The target is a response regulator from Gammaproteobacteria.

Target sequence: MSKLLFIDDDAFILRAYQRMLRGTAYQGFYLQQPEQLWQQAYLDSVQIALVDQQMPRISGTELLLQLQHDYPAIQRVLISGDLQLALSQQATVLTLHASLTKPCSKVALLDCLQRLSGGLIANT

Starting minibinder: MEGLSDEEKKALIAEHLKQLSALIKELAELIKNNPGGEKYDNYKEDYATAKELYKLTKDGGFEYLEALVEFFDSFMNN

Co-folded model of the target and the binder:
């Protein structure tokens, strides 16, 4: 069972992702306050982190860079309403496994998760 | 929402509020007809979220438009 972490400061967005995962085999963790990430016990078991770009006090690309450093096995997904801008501003050392544009459809989310969890692509 | 004019955002809000009103009625019926059923807690949670979004979107301008669109996308299989 793949364990997912969604980080977004908007509780309604997190509720929408939770609703999209109903009836799937994925287990989701939902974090509204990104500053609390490093205290979460589930972090050692998370396989994929999906992080919103525009949050107060820390951007998604900044948080994903910290995850790349401290938890490199977690696959890193950026979610943004302006994905081209977010990708143009990220640090060159940050490697993303995927990216998603907001608004994010259920099909787009599940296709992304399927590709990362067991797709035919060897690079992860 | 990036790249949309204020007029386009207002049209999206009006369309989604109309759909949200219909969904709230549907969820109320599901709750009434499925007390204690397997999905009862999901229906109640969705009903509460829908009502909250309706109220905030009607009065909050564009602040909750992204949340409103994502809420509806969570029900669709497209």
């Amino acid at each position: 069972m793949s364990k997912l972490l969604f980080i977004d400061d908007d509780a309604f967005i997190l509720r929408a992702y939770q609703r999209m995962l109903r009836g799937t085999a994925y287990q989701g963790f939902y974090l509204q306050q990104p500053e609390q990430l490093w205290q979460q016990a589930y972090l050692d078991s998370v396989q994929i982190a999906l992080v919103d770009q525009q949050m107060p006090r820390i951007s998604g690309t900044e948080l994903l860079l910290q995850l790349q450093h401290d938890y490199p096995a977690i696959q890193r997904v950026l979610i943004s309403g302006d994905l081209q801008l977010a990708l143009s501003q990220q640090a060159t050392v940050l490697t993303l496994h995927a990216s998603l544009t907001k608004p994010c459809s259920k099909v787009a989310l599940l296709d992304c998760l399927q590709r990362l969890s067991g797709g035919l692509i060897a690079n992860t | 929402m990036e790249g949309l004019s204020d007029e386009e955002k207002k049209a999206l809000i009006a369309e989604h509020l109309k759909q949200l009103s219909a969904l709230i009625k549907e969820l109320a019926e599901l709750i009434k007809n499925n007390p204690g059923g397997e999905k009862y807690d999901n229906y109640k949670e969705d009903y509460a979220t829908a009502k909250e979004l309706y109220k905030l979107t009607k009065d909050g301008g564009f602040e909750y438009l992204e949340a409103l669109v994502e809420f509806f996308d969570s029900f669709m299989n497209n």

Every structure and outcome described here is computed rather than measured.

## Step 1

Following N42E+A67R+S74E+N77Y, how does the binder compare with the starting design? It is predicted to bind far worse. In the starting binder, N42 rests against the target's R22, A67 against F12, and S74 against A16, R19 and M20, with a hydrogen bond to R19. N77 only grazes the target. The variant has no reliable pose, so its contacts are unknown. Two small interface residues become large and charged, which may crowd the fit, but no single swap can be blamed.

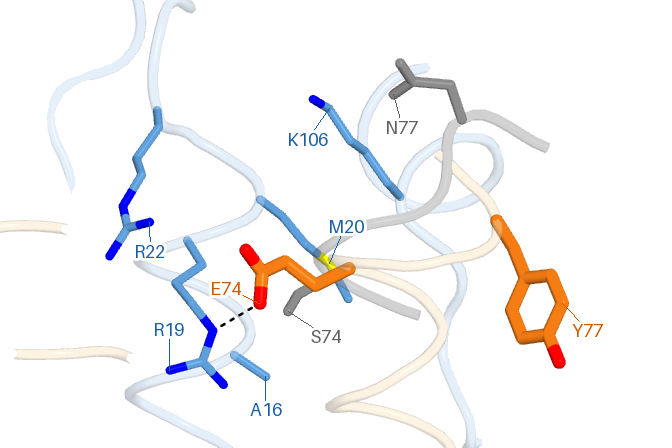
S74E and N77Y near the target's A16, R19, M20, R22 and K106, with old side chains gray, new ones orange and target residues blue. In every panel, a dashed line is a polar contact in that particular model; the text follows the consensus of the predictions, so the two can differ.

## Step 2

Does T49D+E66D+V69M+S74E improve or worsen binding? It worsens predicted binding greatly, and no trustworthy pose emerges. The binder's T49 lay against the target's F12, E66 formed a salt bridge with K102, and V69 touched P103. Putting a charge beside an aromatic ring or shortening a bridging side chain could each be costly. S74E also recurs, again in company.

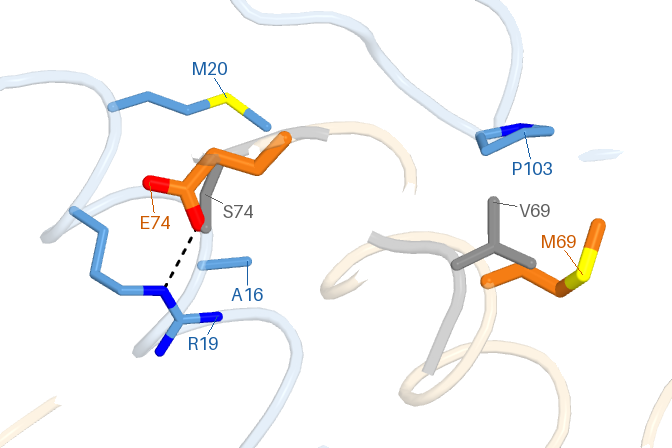
S74E and V69M with the target's A16, R19, M20 and P103.

## Step 3

Any binding penalty from L53M+D73P? Yes, a clear one is predicted. The binder's M53 touches the target's F12 as leucine did, while P73 meets P103, which aspartate only brushed. The pose shifts, gaining hydrogen bonds to the target's C104 and R19 but pulling binder M1 off P103 and Y64 off F12. Proline lacks the backbone NH that a helix uses, so it may distort helix 3.

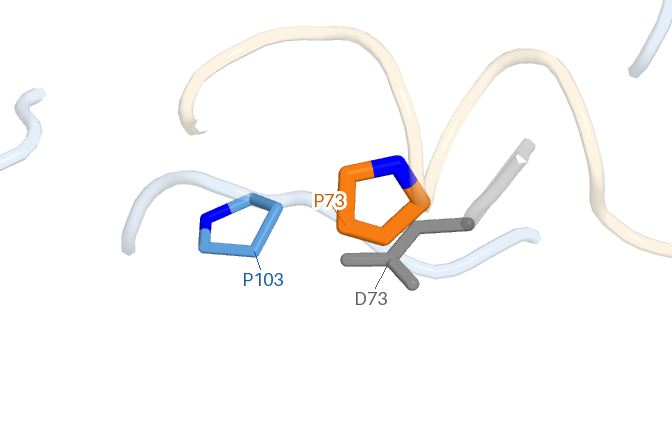
D73P beside the target's P103, with the old binder laid onto the new pose.

## Step 4

Would you keep the A67V variant or drop it? Drop it, since predicted binding suffers badly. The binder's A67, in helix 3, sits against the target's F12, and with valine there the complex cannot be placed with confidence. A branched side chain may not fit among the starting design's surrounding residues.

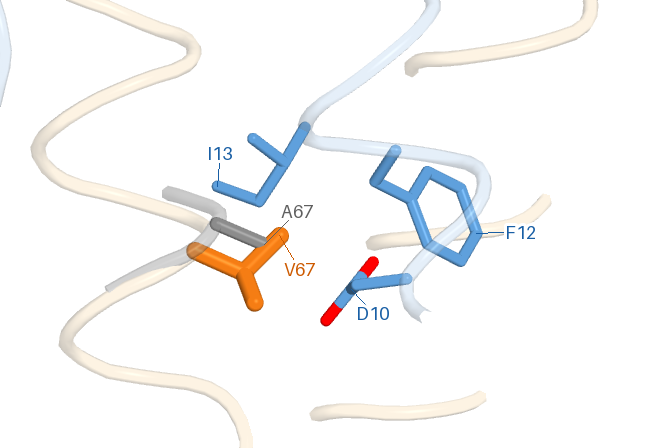
A67V near the target's D10, F12 and I13.

## Step 5

Does N42E+D46Q+L53W+E70M make this binder stickier? No, it is expected to be much less sticky, and it has no dependable pose. The binder loses D46, which formed salt bridges with the target's R19 and R22, and gains a bulky tryptophan where L53 met F12. It also loses E70, which touched the target's I13, A16, P103 and C104 and hydrogen-bonded to the C104 backbone. These effects cannot be separated.

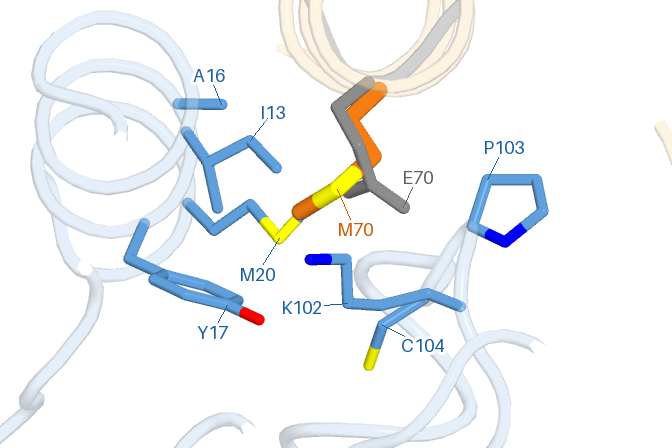
E70M among the target's I13, A16, Y17, M20, K102, P103 and C104.

## Step 6

After D46E+E52P, how does the binder compare with the current lead, still the starting design? Its modelled binding is far worse, with no convincing pose. Both swaps affect acids in binder helix 2: D46 paired with the target's R19 and R22, and E52 paired with R15 while touching F12. Glutamate keeps the charge at 46 but changes its reach. Proline removes the charge at 52 and may kink the helix.

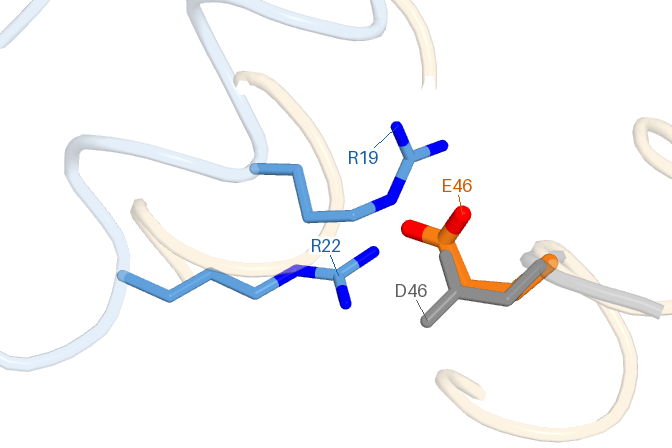
D46E near the target's R19 and R22, with the variant laid onto the earlier design's pose.

## Step 7

Can you tell me whether D46E+S74W helps or hurts binding? It hurts sharply in the prediction, and the pose is again uncertain. The binder's D46 and S74 both held the target's R19. Tryptophan may be too large for serine's place beside the target's A16 and M20, though the longer acid at 46 could also be responsible.

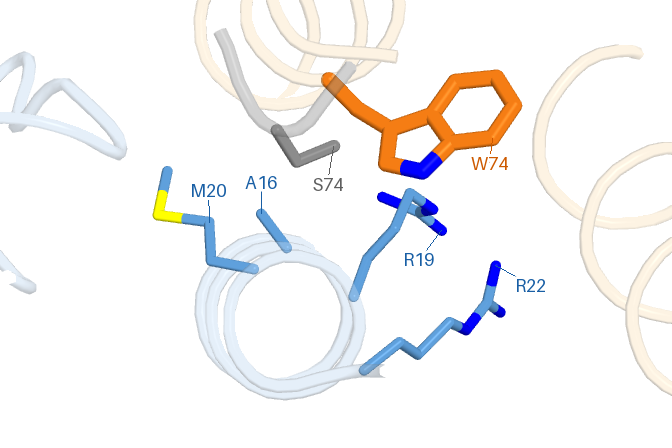
S74W near the target's A16, R19, M20 and R22, with the variant laid onto the earlier design's pose.

## Step 8

Is there a binding penalty from T49F? Yes, the computed penalty is large. In binder helix 2, threonine touched only the target's F12, whereas phenylalanine also reaches R15, A16 and R19. The pose shifts, however: binder Y64 gains a hydrogen bond to the target's D10, but E66 loses its salt bridge with K102 and M1 leaves P103. In this setting, the ring seems to gain its contacts by disturbing the overall fit.

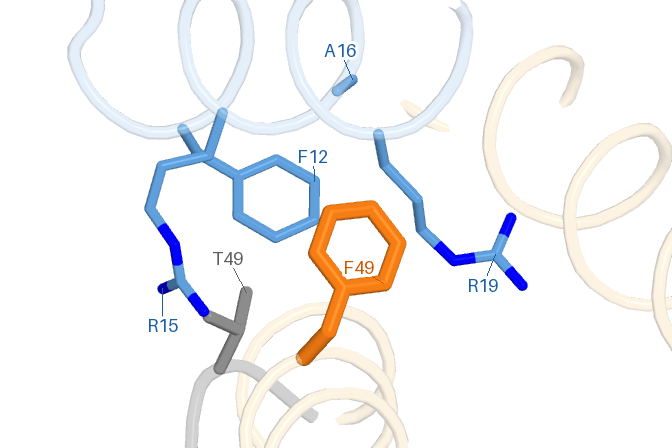
T49F against the target's F12, R15, A16 and R19.

## Step 9

Would you keep E70Q+F75Y or drop it? Keep it. Predicted binding improves, and this becomes the current lead. The binder's Q70 retains glutamate's contacts with the target's I13, A16, P103 and C104, including the hydrogen bond to the C104 backbone. Y75 lies against R19 as phenylalanine did. Unchanged contacts do not explain the gain. A neutral side chain may cost less to bury in the largely nonpolar patch around position 70, but either swap could be contributing.

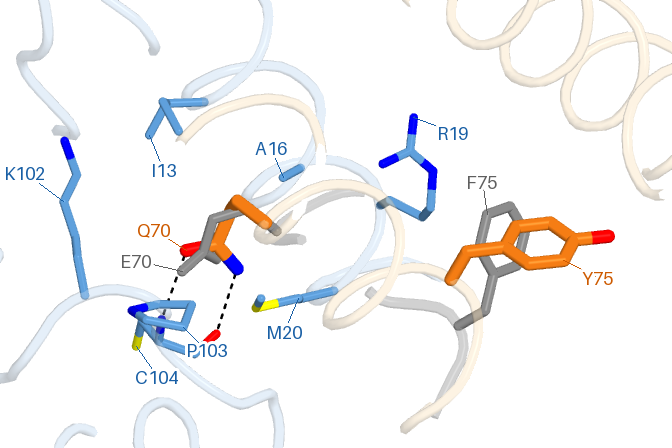
E70Q and F75Y with the target's I13, A16, R19, M20, K102, P103 and C104.

## Step 10

Does E2D+L56I+A67G+Q70L make the binder stickier to the target? No, it is modelled as far less sticky. The binder's D2 drifts from the target's like-charged D82, and M1 leaves P103. I56 still meets F12, but G67 hardly reaches it. L70 keeps I13 and A16 and adds Y17 and M20, while giving up P103, C104 and the hydrogen bond. Thinner packing on F12, glycine's tendency to loosen helices and the lost hold on the target's loop are all plausible causes.

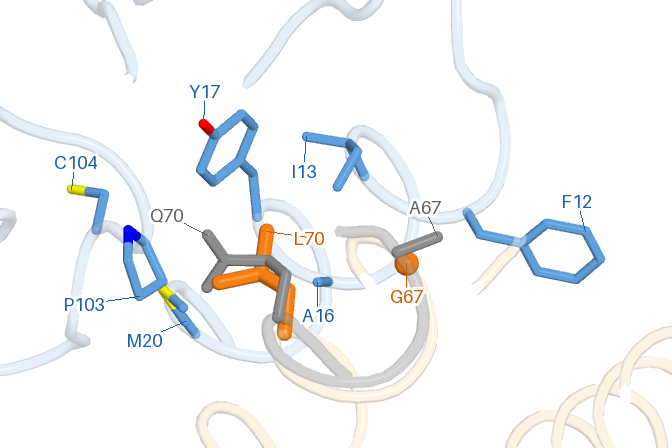
Q70L and A67G with the target's F12, I13, A16, Y17, M20, P103 and C104.

## Step 11

With E45K+S74A, how does the binder compare with the current lead? It is expected to bind far worse. The binder's E45 formed a salt bridge with the target's R22, which the like-charged K45 scarcely touches. A74 keeps serine's packing but cannot hydrogen-bond to R19 through its side chain. Binder D46 and F71 also lose packing against R19. A weaker hold on the two arginines probably outweighs the new contacts that Q70 makes with the target's Y17 and M20.

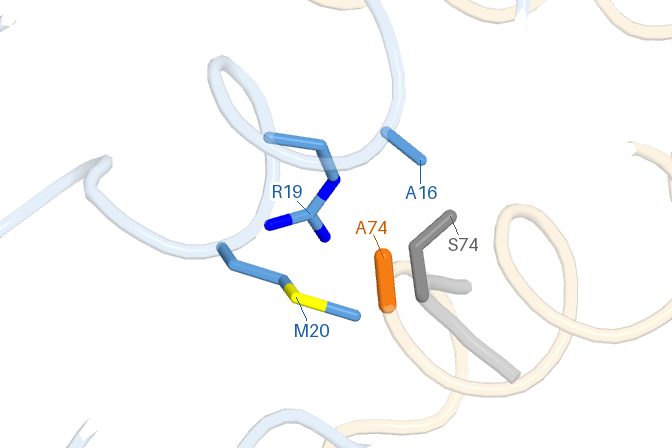
S74A beside the target's A16, R19 and M20.

## Step 12

Does Q70M improve or worsen binding? It improves predicted binding, and the variant becomes the current lead. The binder's M70 gives up the target's C104 and its hydrogen bond, but keeps I13, A16 and P103 and adds Y17. Binder D73 now touches S105 and hydrogen-bonds to the K106 backbone, while Y75 slips off R19.

This lone swap suggests that a flexible, nonpolar side chain suits the patch. Methionine here was therefore probably not the main problem in step 5. Unlike leucine in step 10, it also stays in touch with the target's P103.

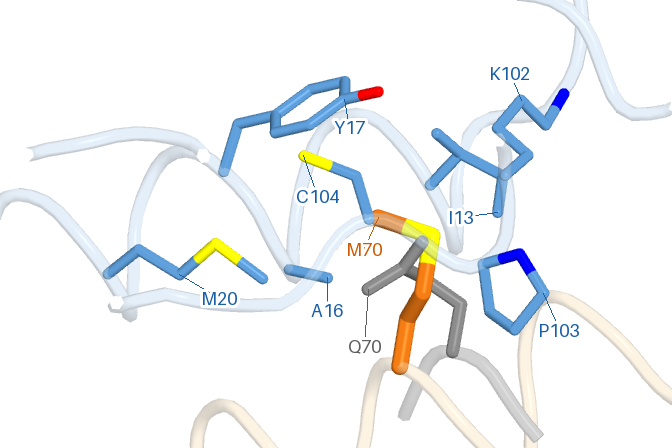
Q70M among the target's I13, A16, Y17, M20, K102, P103 and C104.

## Step 13

Any binding penalty from N42Y? None is predicted, and no bonus either, so the current lead keeps N42. That helix 2 asparagine touches the target's R22 and hydrogen-bonds to it, while tyrosine keeps only the packing. Either the bond matters little or the ring's contact with arginine makes up for it.

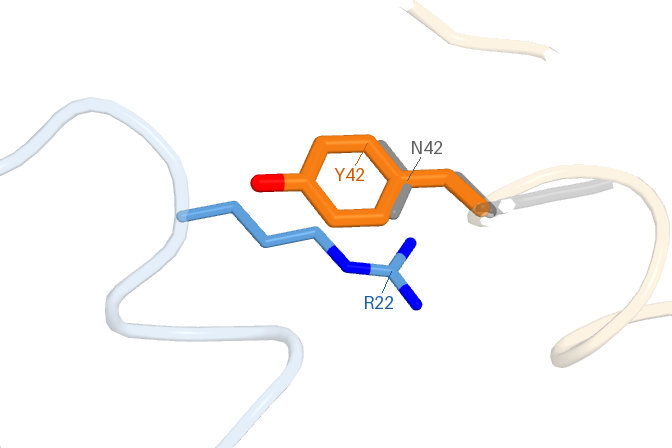
N42Y beside the target's R22.

## Step 14

Would you keep or drop K10R+T49F+A67V+N78D? Keep it, because modelled binding improves, and all four swaps enter the current lead. The binder's F49 moves from the target's F12 to R15 and A16, while V67 touches both F12 and I13. At the binder's tip, D78 forms a salt bridge with R19, replacing asparagine's hydrogen bond to that backbone and its contact with R22. Binder position 10 makes no steady contact before or after.

Elsewhere, binder M70 gains the target's M20, and S74 and Y75 add contacts with R19. Binder D46 loses packing on R19, L53 leaves F12, and E66 loses its K102 salt bridge.

T49F and A67V were each very costly alone in the starting design. They may fit better together, or depend on M70, Y75 or D78. No one swap can take the credit.

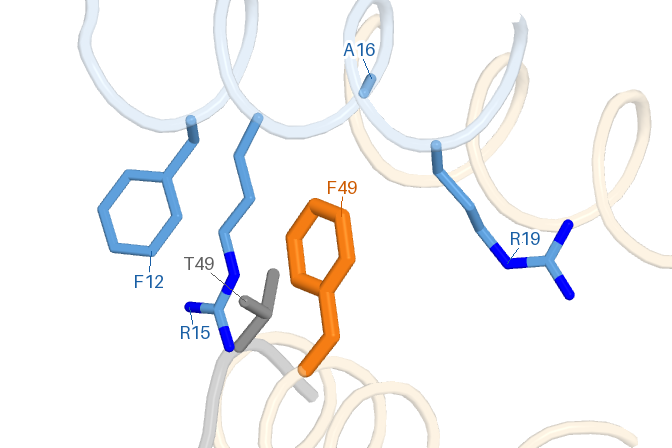
T49F with the target's F12, R15, A16 and R19.

## Step 15

Does E2R+D73V make this binder stickier? No, it is predicted to be much less sticky. The binder's R2 turns a like-charge encounter with the target's D82 into a salt bridge, which looks favorable. V73 still touches S105 but loses aspartate's hydrogen bond to the K106 backbone. Hydrogen bonds from binder N77 to K106 and N42 to R22 vanish too. These losses may outweigh the new bridge, though neither swap is tested alone.

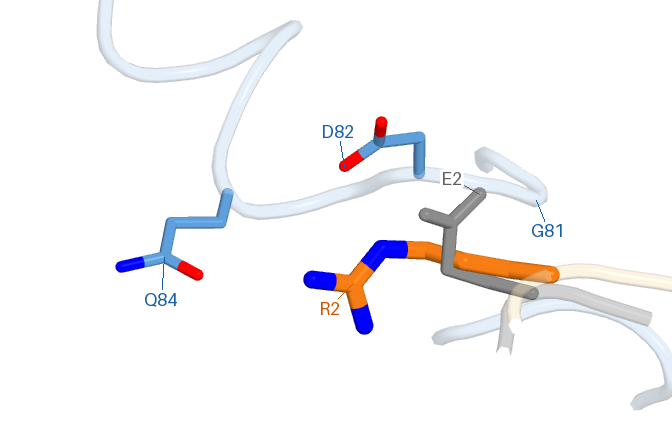
E2R near the target's G81, D82 and Q84.

## Step 16

Following D73F, how does the binder compare with the current lead? Its computed binding is far worse. The binder's F73 spreads over the target's P103, C104 and S105, and E66 regains its salt bridge with K102. Yet both position 73 and N77 lose their hydrogen bonds to K106, and F71 leaves R19. The same K106 bonds disappeared with valine, which suggests that extra nonpolar contact cannot replace this polar anchor.

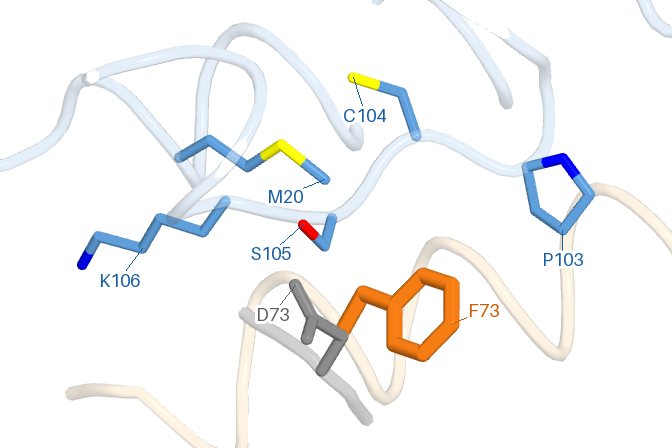
D73F with the target's M20, P103, C104, S105 and K106.

## What does this target want from a binder?

The best design comes from step 14 and carries K10R+T49F+A67V+M70 in place of E70, along with F75Y+N78D. It is predicted to bind far better than the start, with a confidently modelled interface.

Final minibinder: MEGLSDEEKRALIAEHLKQLSALIKELAELIKNNPGGEKYDNYKEDYAFAKELYKLTKDGGFEYLEVLVMFFDSYMND

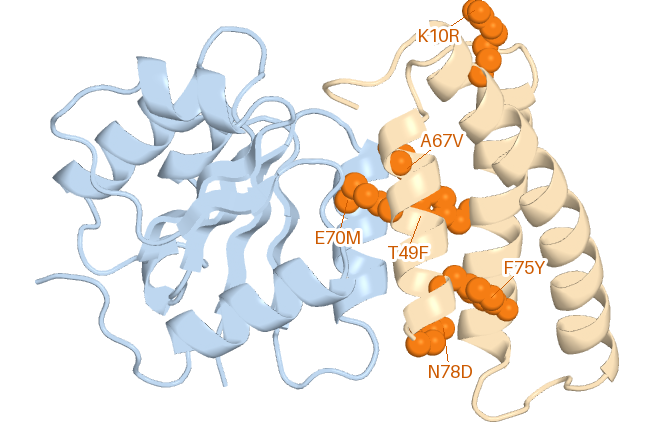
The final complex, with the target pale blue, the binder pale orange and side chains that differ from the start as orange spheres.

The predictions favor nonpolar cover for the target's exposed helix. Binder M70 spans I13, A16, Y17, M20 and P103, and is the only single swap to bring a gain. Binder L56, Y64 and V67 gather around F12, while F49 lies over R15 and A16. F49 and V67 are favored only in the final combination.

They also favor acids and hydrogen-bonding groups facing the target's arginines. Binder E52 pairs with R15, D46 with R19 and R22, and D78 with R19. The small S74 hydrogen-bonds to R19, and F71 and Y75 lie against it. Every variant that altered position 46 or 74 fared far worse, although each carried other swaps. Position 42 tolerates asparagine or tyrosine. Near the target's K106, the predictions favor aspartate at binder position 73, supported by N77.

They argue against nonpolar replacements for D73 and, less directly, against proline or glycine in the contact helices, bulk at 74 and positive charge at 45. More contacts alone do not ensure better predicted binding, especially when they cost existing polar bonds.